# Mutations in a nanobody against a tetratricopeptide repeat protein

The target is a tetratricopeptide repeat protein from Actinomycetes, possibly one domain of a longer chain.

Target sequence: MRKRALDLLKGTADRRVKAATWDAYGYAHHQLGQHQQATDCYRQTLELYRHLGERFGEAETLTRLGDSHHAADETAAARDTWQRALAILDDLGHPDAVQVRTTLNTLT

The starting binder was a 126-residue nanobody: QVQLQESGGGLVQAGGSLRLSCAASGGTSSIRTMAWFRQAPGKAREFAAGIEWNGDSTDYEDSVKGRFTISRDNAKNTMYLQMNSLKPEDTAVYYCAASPRSGYGGFEIIPLYHYWGKGTQVTVSS

Predicted complex (target, then binder):
């Protein structure tokens, strides 16, 4: 039991490192204006956080993905992505919801 | 881009204290998390302490807990590490790190940090 629990914790930690790594690549691509590459990286991050059940990590990644869509003039995709982030943040009662809501309101 | 500058390192006797500073400049409004990492000769870089930039959350590596205190002064865009009861094992290069991401998944996760300083040497003599 104890060894199996430690093995599961190690696997979870490895996936968290991998998610952070994909996120860092996505952020770098976004800063360089390489929006398709950024969105590809952030989708990897999203899959890992969803698999881990890390709801705040998912929402933070969706916010960034929305930012990349917006920077690429993909307004409908940006709105949809930020709305998904907001839904998670509201469910969590997280104060980041305020900023995401403000961002969505500026699109109109 | 965010730039980080460490200061306050030096030579100190065991049992002594040092205070490190990390001044952030550039696009600092994007910073969500900052941390101190350290690297002893021949060892991997390891987490020492982390802090949420706009909240109250902090975390410490077990070996420094109770001896090190991380703090911040947002008006000066500066993070601090107060290091008390220093031991020879604390000898390392200390690096300041910053992230546009929260430390939610773990402050110790190195890829979380997108910006790094050049480091400041801390040497604790016996």
């Amino acid at each position: 039991m104890r060894k199996r629990a430690l093995d599961l914790l190690k696997g979870t930690a490895d996936r968290r490192v991998k998610a952070a790594t994909w996120d860092a690549y996505g952020y770098a691509h976004h800063q360089l204006g390489q929006h398709q590459q950024a969105t590809d990286c952030y989708r990897q991050t999203l899959e890992l956080y969803r698999h881990l059940g890390e709801r705040f990590g998912e929402a933070e990644t969706l916010t960034r993905l929305g930012d990349s869509h917006h920077a690429a003039d993909e307004t409908a995709a940006a709105r949809d992505t930020w709305q998904r982030a907001l839904a998670i943040l509201d469910d969590l009662g997280h104060p980041d919801a305020v900023q995401v809501r403000t961002t969505l309101n500026t699109l109109t | 881009q965010v730039q980080l500058q460490e200061s306050g390192g030096g030579l100190v006797q065991a049992g002594g204290s040092l205070r490190l500073s990390c001044a952030a400049s550039g696009g600092t409004s994007s910073i969500r998390t900052m941390a101190w990492f350290r690297q002893a000769p021949g060892k991997a870089r390891e987490f020492a302490a982390g802090i949420e930039w706009n909240g109250d959350s902090t975390d410490y590596e077990d070996s420094v807990k109770g001896r090190f205190t991380i703090s911040r002064d947002n008006a000066k865009n500066t993070m601090y590490l107060q290091m008390n009861s220093l031991k020879p094992e604390d000898t390392a290069v200390y690096y300041c790190a910053a992230s546009p991401r929260s430390g939610y998944g773990g402050f110790e996760i190195i890829p979380l940090y997108h910006y790094w300083g050049k480091g400041t040497q801390v040497t604790v003599s016996s």

Residues are numbered sequentially along each chain, without an antibody numbering scheme. Every structure and outcome here was computed, and none was measured.

The site lay mostly on helices. The target offered nonpolar and aromatic surface at Val17, Ala20, Ala24, Tyr27 and Phe56, acidic groups at Asp23, Glu60 and Asp96, and basic groups at Arg16 and Arg64, with His94 in a loop.

The starting nanobody bound in the model mainly through CDR3. Its Pro100 rested against the target's Tyr27 and Arg64, Arg101 formed salt bridges with Asp23 and Glu60, and Ser102 hydrogen-bonded to Glu60. Binder residues Tyr104, Ile109, Pro111 and His114 added packing, while Arg32 of CDR1 paired with the target's Glu60 and Asp96.

Each variant was compared with the parent sequence, meaning the best design up to that point. All mutations were in the binder, and in CDR3 unless stated otherwise.

## G106D

With G106D, predicted binding was essentially unchanged. Gly106 had made no steady contact, whereas the aspartate formed a salt bridge with the target's Arg16. However, the binder's Ser102 lost a hydrogen bond to Glu60, and its Tyr104 lost contact with Glu54. These losses may have offset the new charge pair. The parent sequence was retained.

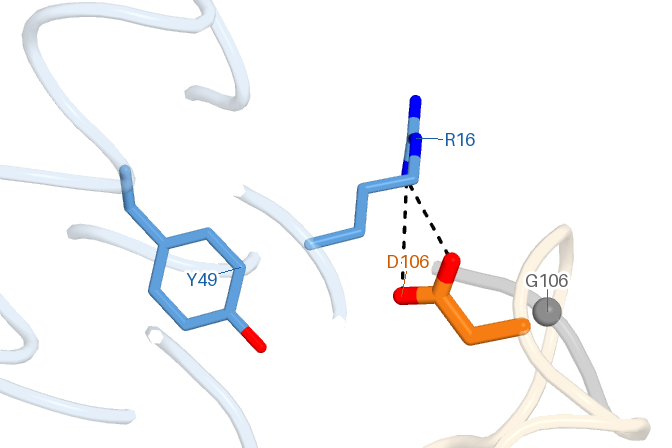
G106D near the target's Arg16 and Tyr49, with the old residue in gray, the new one in orange and target residues in blue. These views use one predicted model apiece and draw its polar contacts as dashes; only those that persist from model to model count as bonds in the text.

## P100W and R101N

The variant carrying P100W and R101N came out far behind in the prediction. It could not be placed on the target with confidence. A bulky indole had replaced the compact proline beside the target's Tyr27 and Arg64, and neutral asparagine could not reproduce the salt bridges to Asp23 and Glu60. Either change could have been responsible.

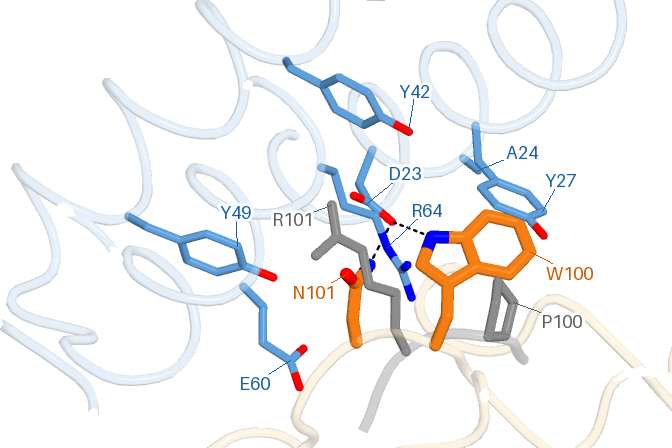
P100W and R101N among target residues including Asp23, Tyr27, Glu60 and Arg64.

## S102K, G106D and F107V

Combining S102K, G106D and F107V reduced predicted binding. Ser102 had touched the target's Phe56 and hydrogen-bonded to Glu60, while neither Gly106 nor Phe107 had a steady partner. No reliable model of the new complex emerged, so contacts could not explain the loss.

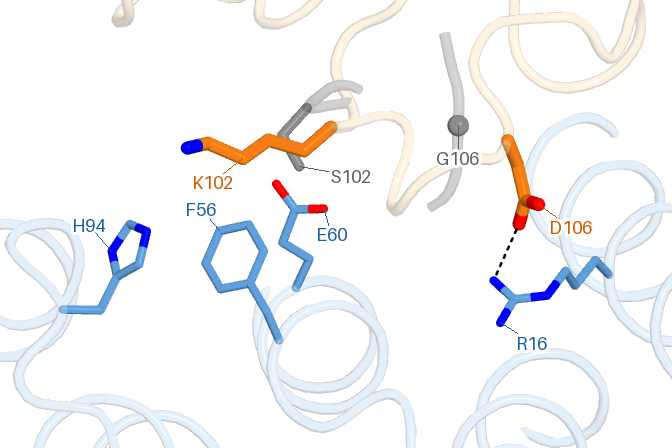
S102K and G106D with the target's Arg16, Phe56, Glu60 and His94.

## P100V, S102K and G106D

When P100V accompanied S102K and G106D, predicted binding was improved. Val100 packed against the target's Tyr27 and Arg64, as proline had, although without the backbone hydrogen bond. Lys102 kept the Phe56 contact and the backbone bond to Glu60, and Asp106 paired with Arg16.

Elsewhere, the binder's His114 gained a hydrogen bond to Asp23 and its Tyr115 packed against Tyr27, while contacts with the target's Val17, Ala24 and Glu54 were lost. This variant differed from the preceding one at both positions 100 and 107, so valine could not be credited alone. All three mutations entered the parent sequence.

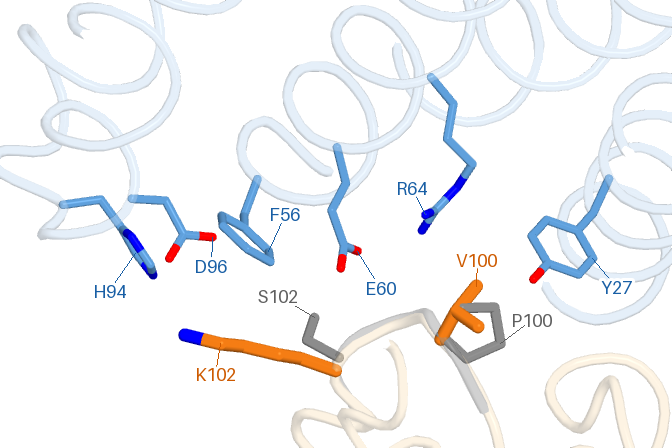
P100V and S102K with target residues including Tyr27, Phe56, Glu60 and Arg64.

## R101D, P111N and Y115L

R101D, P111N and Y115L together sharply reduced predicted binding. The binder's position became uncertain. Arg101 had paired with the target's Asp23 and Glu60 and hydrogen-bonded to Thr61 and the Gly57 backbone, so an aspartate there would probably be repelled. The other mutations put a polar group where Pro111 had met Ala20 and Thr21, and removed the tyrosine that had bonded to Tyr27.

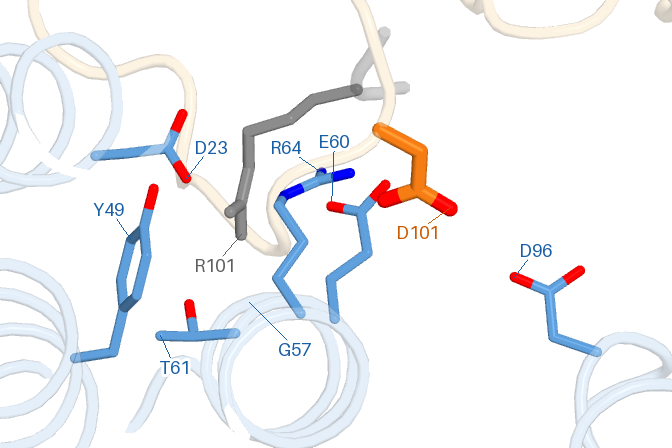
R101D laid onto the parent's pose, near the target's Asp23, Gly57, Glu60 and Thr61.

## D106Y

D106Y alone came out behind in the prediction. The tyrosine still lay against the target's Arg16, but the salt bridge was gone. In this parent sequence, a complementary charge apparently served better than an aromatic ring, and Asp106 stayed.

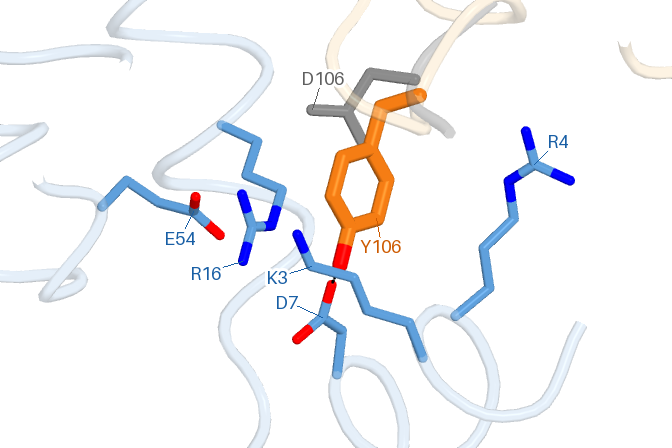
D106Y with target residues including Arg16 and Glu54.

## R101K and D106N

For R101K with D106N, predicted binding was greatly reduced. No dependable arrangement of the complex was found. Lysine kept the positive charge but lacked the broad guanidinium group with which arginine had reached several target partners. Asparagine kept the shape of Asp106 but removed the charge facing the target's Arg16. Both mutations looked conservative, and their costs could not be separated.

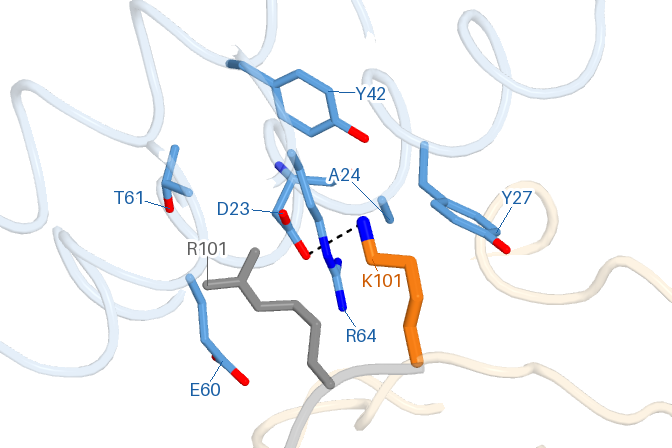
R101K among target residues including Asp23, Glu60, Thr61 and Arg64.

## V100E and P111W

The pair V100E and P111W fell well behind in the prediction. Its binding geometry was unresolved. Glutamate might have been expected to suit the target's Arg64, but it replaced nonpolar packing against Tyr27 and added charge to an already acidic site. Tryptophan may have been too large where Pro111 had fitted against Ala20 and Thr21.

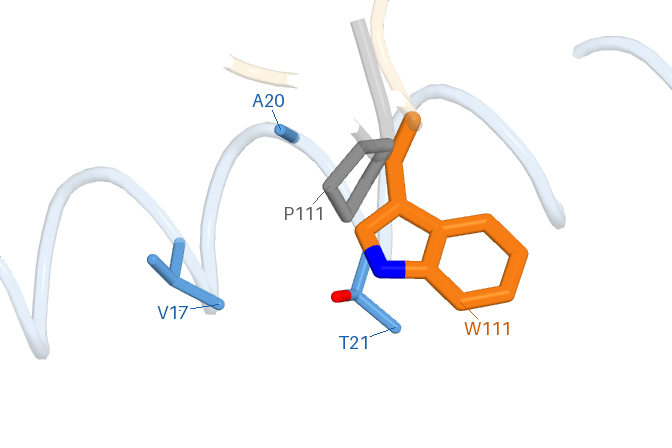
P111W beside the target's Val17, Ala20 and Thr21.

## V100E, Y104W and Y115Q

With V100E, Y104W and Y115Q, predicted binding was again much reduced. The model gave no trustworthy placement. The parent's Tyr104 had packed against the target's Phe56 and hydrogen-bonded to His94, while Val100 and Tyr115 had both touched Tyr27. The recurrence of V100E made it a suspect, but it was never tested alone.

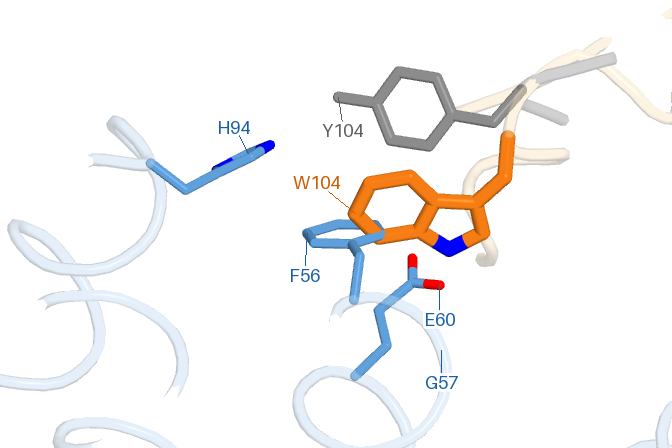
Y104W laid onto the parent's pose, with the target's Phe56, Gly57, Glu60 and His94.

## K102H and Y104F

K102H with Y104F came out ahead in the prediction. His102 preserved the lysine's contact with the target's Phe56 and its backbone bond to Glu60, and added packing against Glu60 and a hydrogen bond to Asp96. An imidazole can offer both a flat face and a polar edge, which seemed to suit this mixed surface. Phe104, in contrast, made no steady contact. Both mutations were carried into the parent sequence.

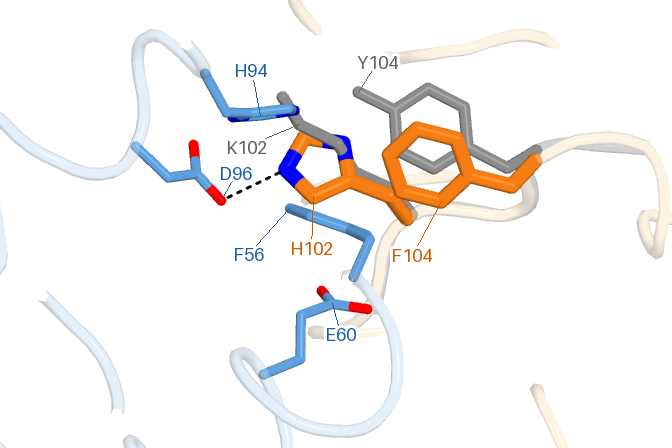
K102H and Y104F with the target's Phe56, Glu60, His94 and Asp96.

## R101S

Predicted binding under R101S was reduced. Serine hydrogen-bonded to the target's Asp23 and Arg64, but gave up the arginine's salt bridges and its bonds to Gly57 and Thr61. The binder's Phe104 gained contact with Tyr49 and Gly57, and its His114 with Ala24, evidently without making up the difference. This single mutation showed that Arg101 itself mattered.

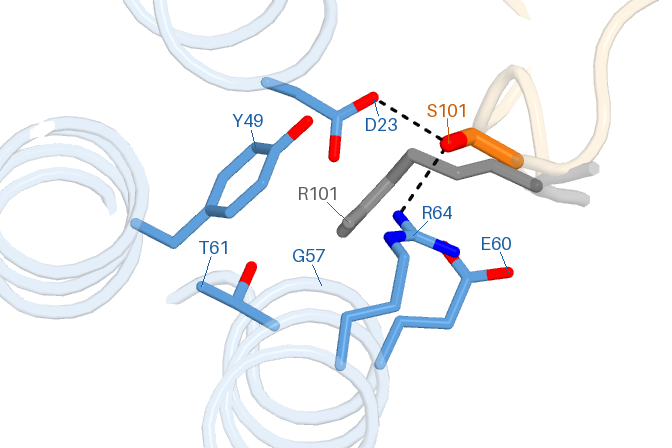
R101S among target residues including Asp23, Glu60, Thr61 and Arg64.

## F104Y

The reversion F104Y improved predicted binding. With its hydroxyl restored, the binder's residue 104 again hydrogen-bonded to the target's His94 and packed against Phe56, suggesting that the bond held the ring in place. This variant became the parent sequence. It differed from the parent before last only by K102H, so the earlier gain could now be assigned to histidine, which had carried an unfavorable Y104F along with it.

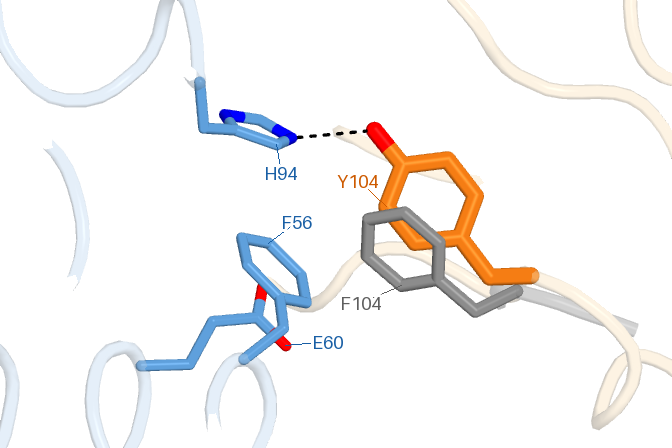
F104Y beside the target's Phe56, Glu60 and His94.

## D106G and H114Y

D106G combined with H114Y came out far behind in the prediction. Gly106 lost the salt bridge to the target's Arg16. Tyr114 kept the histidine's hydrogen bond to Asp23 and contact with Tyr27, and added packing against Asp23 and Ala24. Since glycine and aspartate had been about equivalent in the starting design, the missing bridge might not explain the whole loss, and the larger ring may also have been costly.

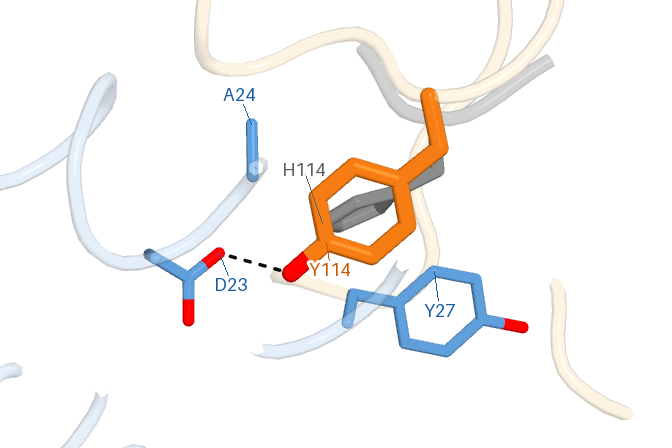
H114Y against the target's Asp23, Ala24 and Tyr27.

## I109L

I109L left predicted binding about the same. Isoleucine had touched the target's Arg16 and Val17, whereas leucine touched only Arg16. This position appeared to tolerate a different aliphatic shape of the same size. The parent sequence kept Ile109.

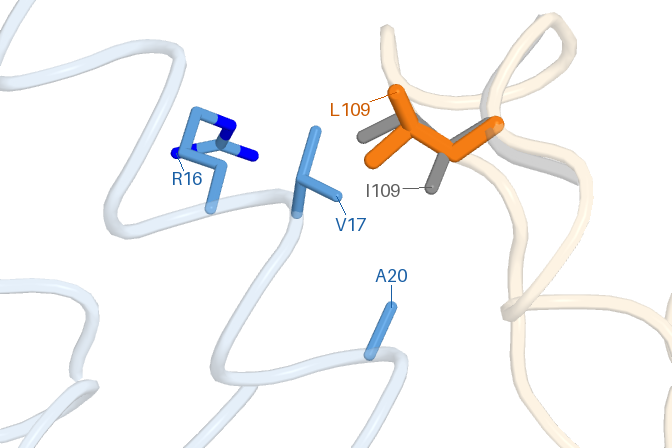
I109L near the target's Arg16, Val17 and Ala20.

## R32N, R101N and H102K

Introducing R32N in CDR1 along with R101N and H102K greatly reduced predicted binding. No convincing complex was obtained. The binder's Arg32 no longer had a steady partner in the parent, so the CDR3 mutations were the likelier causes. They removed the charge pairing with the target's Asp23 and Glu60, and the ring that had touched His94 and bonded to Asp96.

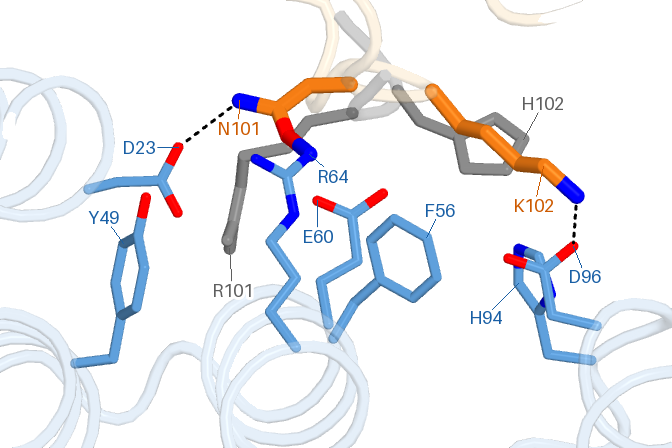
R101N and H102K with target residues including Asp23, Glu60, His94 and Asp96.

## Y104M, I109F and Y115S

Y104M, I109F and Y115S put the variant far behind in the prediction. Met104 and Ser115 made no steady contact, abandoning the tyrosines' interactions with the target's Phe56, His94 and Tyr27. Phe109 met Val17 and Ala20 instead of Arg16 and Val17, and the binder's Pro111 lost Ala20 and Thr21, perhaps displaced by the larger ring. A new contact between the binder's Gln1 and the target's Gln31 did not compensate.

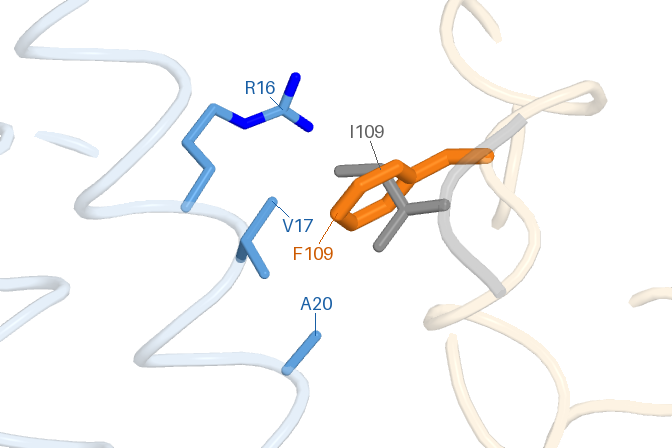
I109F with the target's Arg16, Val17 and Ala20.

## R101Y

After the single mutation R101Y, predicted binding was strongly reduced. The binder could no longer be located reliably on the target. Tyrosine offered bulk and a hydroxyl, but no charge for the target's Asp23 and Glu60. Its rigid ring may also have fitted poorly, which would explain why it fared worse than the small serine had.

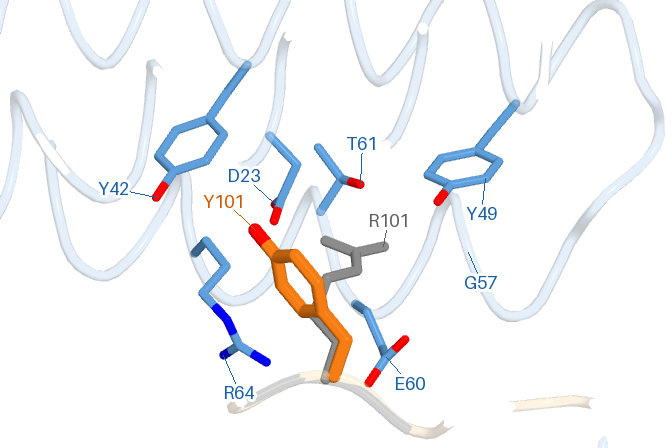
R101Y laid onto the parent's pose, among target residues including Asp23, Gly57, Glu60 and Thr61.

## The resulting design

The best design was the parent sequence established by F104Y, which differed from the start by P100V, S102H and G106D. It came out far ahead of the starting nanobody in the prediction, and its interface was modelled with confidence.

Final sequence: QVQLQESGGGLVQAGGSLRLSCAASGGTSSIRTMAWFRQAPGKAREFAAGIEWNGDSTDYEDSVKGRFTISRDNAKNTMYLQMNSLKPEDTAVYYCAASVRHGYGDFEIIPLYHYWGKGTQVTVSS

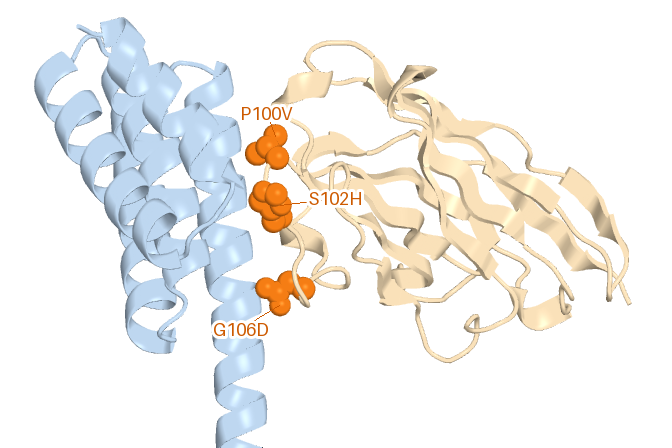
The final complex, with the target in pale blue, the binder in pale orange and the side chains that differ from the start as orange spheres.

## What this target asks of a binder

The predictions favored arginine at binder position 101, spanning the target's Asp23 and Glu60 and bonding to Gly57 and Thr61. Every variant that replaced it came out behind. They also favored histidine over lysine at 102, against Phe56, Glu60 and Asp96, and tyrosine over phenylalanine at 104, where the hydroxyl reached His94. Aspartate at 106, opposite Arg16, was preferred to tyrosine, although adding it to the starting design alone brought no gain.

Around these polar contacts, the best models used modest nonpolar side chains: valine at 100 against the target's Tyr27, isoleucine or leucine at 109 beside Arg16, and proline at 111 against Ala20 and Thr21. The binder's His114 and Tyr115 completed the contact with Asp23 and Tyr27.

The predictions argued most directly against giving up Arg101, the hydroxyl at 104 or the charge at 106. Large aromatics at 100, 109, 111 or 114, glutamate at 100 and loss of Tyr115 were also disfavored, though only in combination with other mutations, so their individual costs remained uncertain.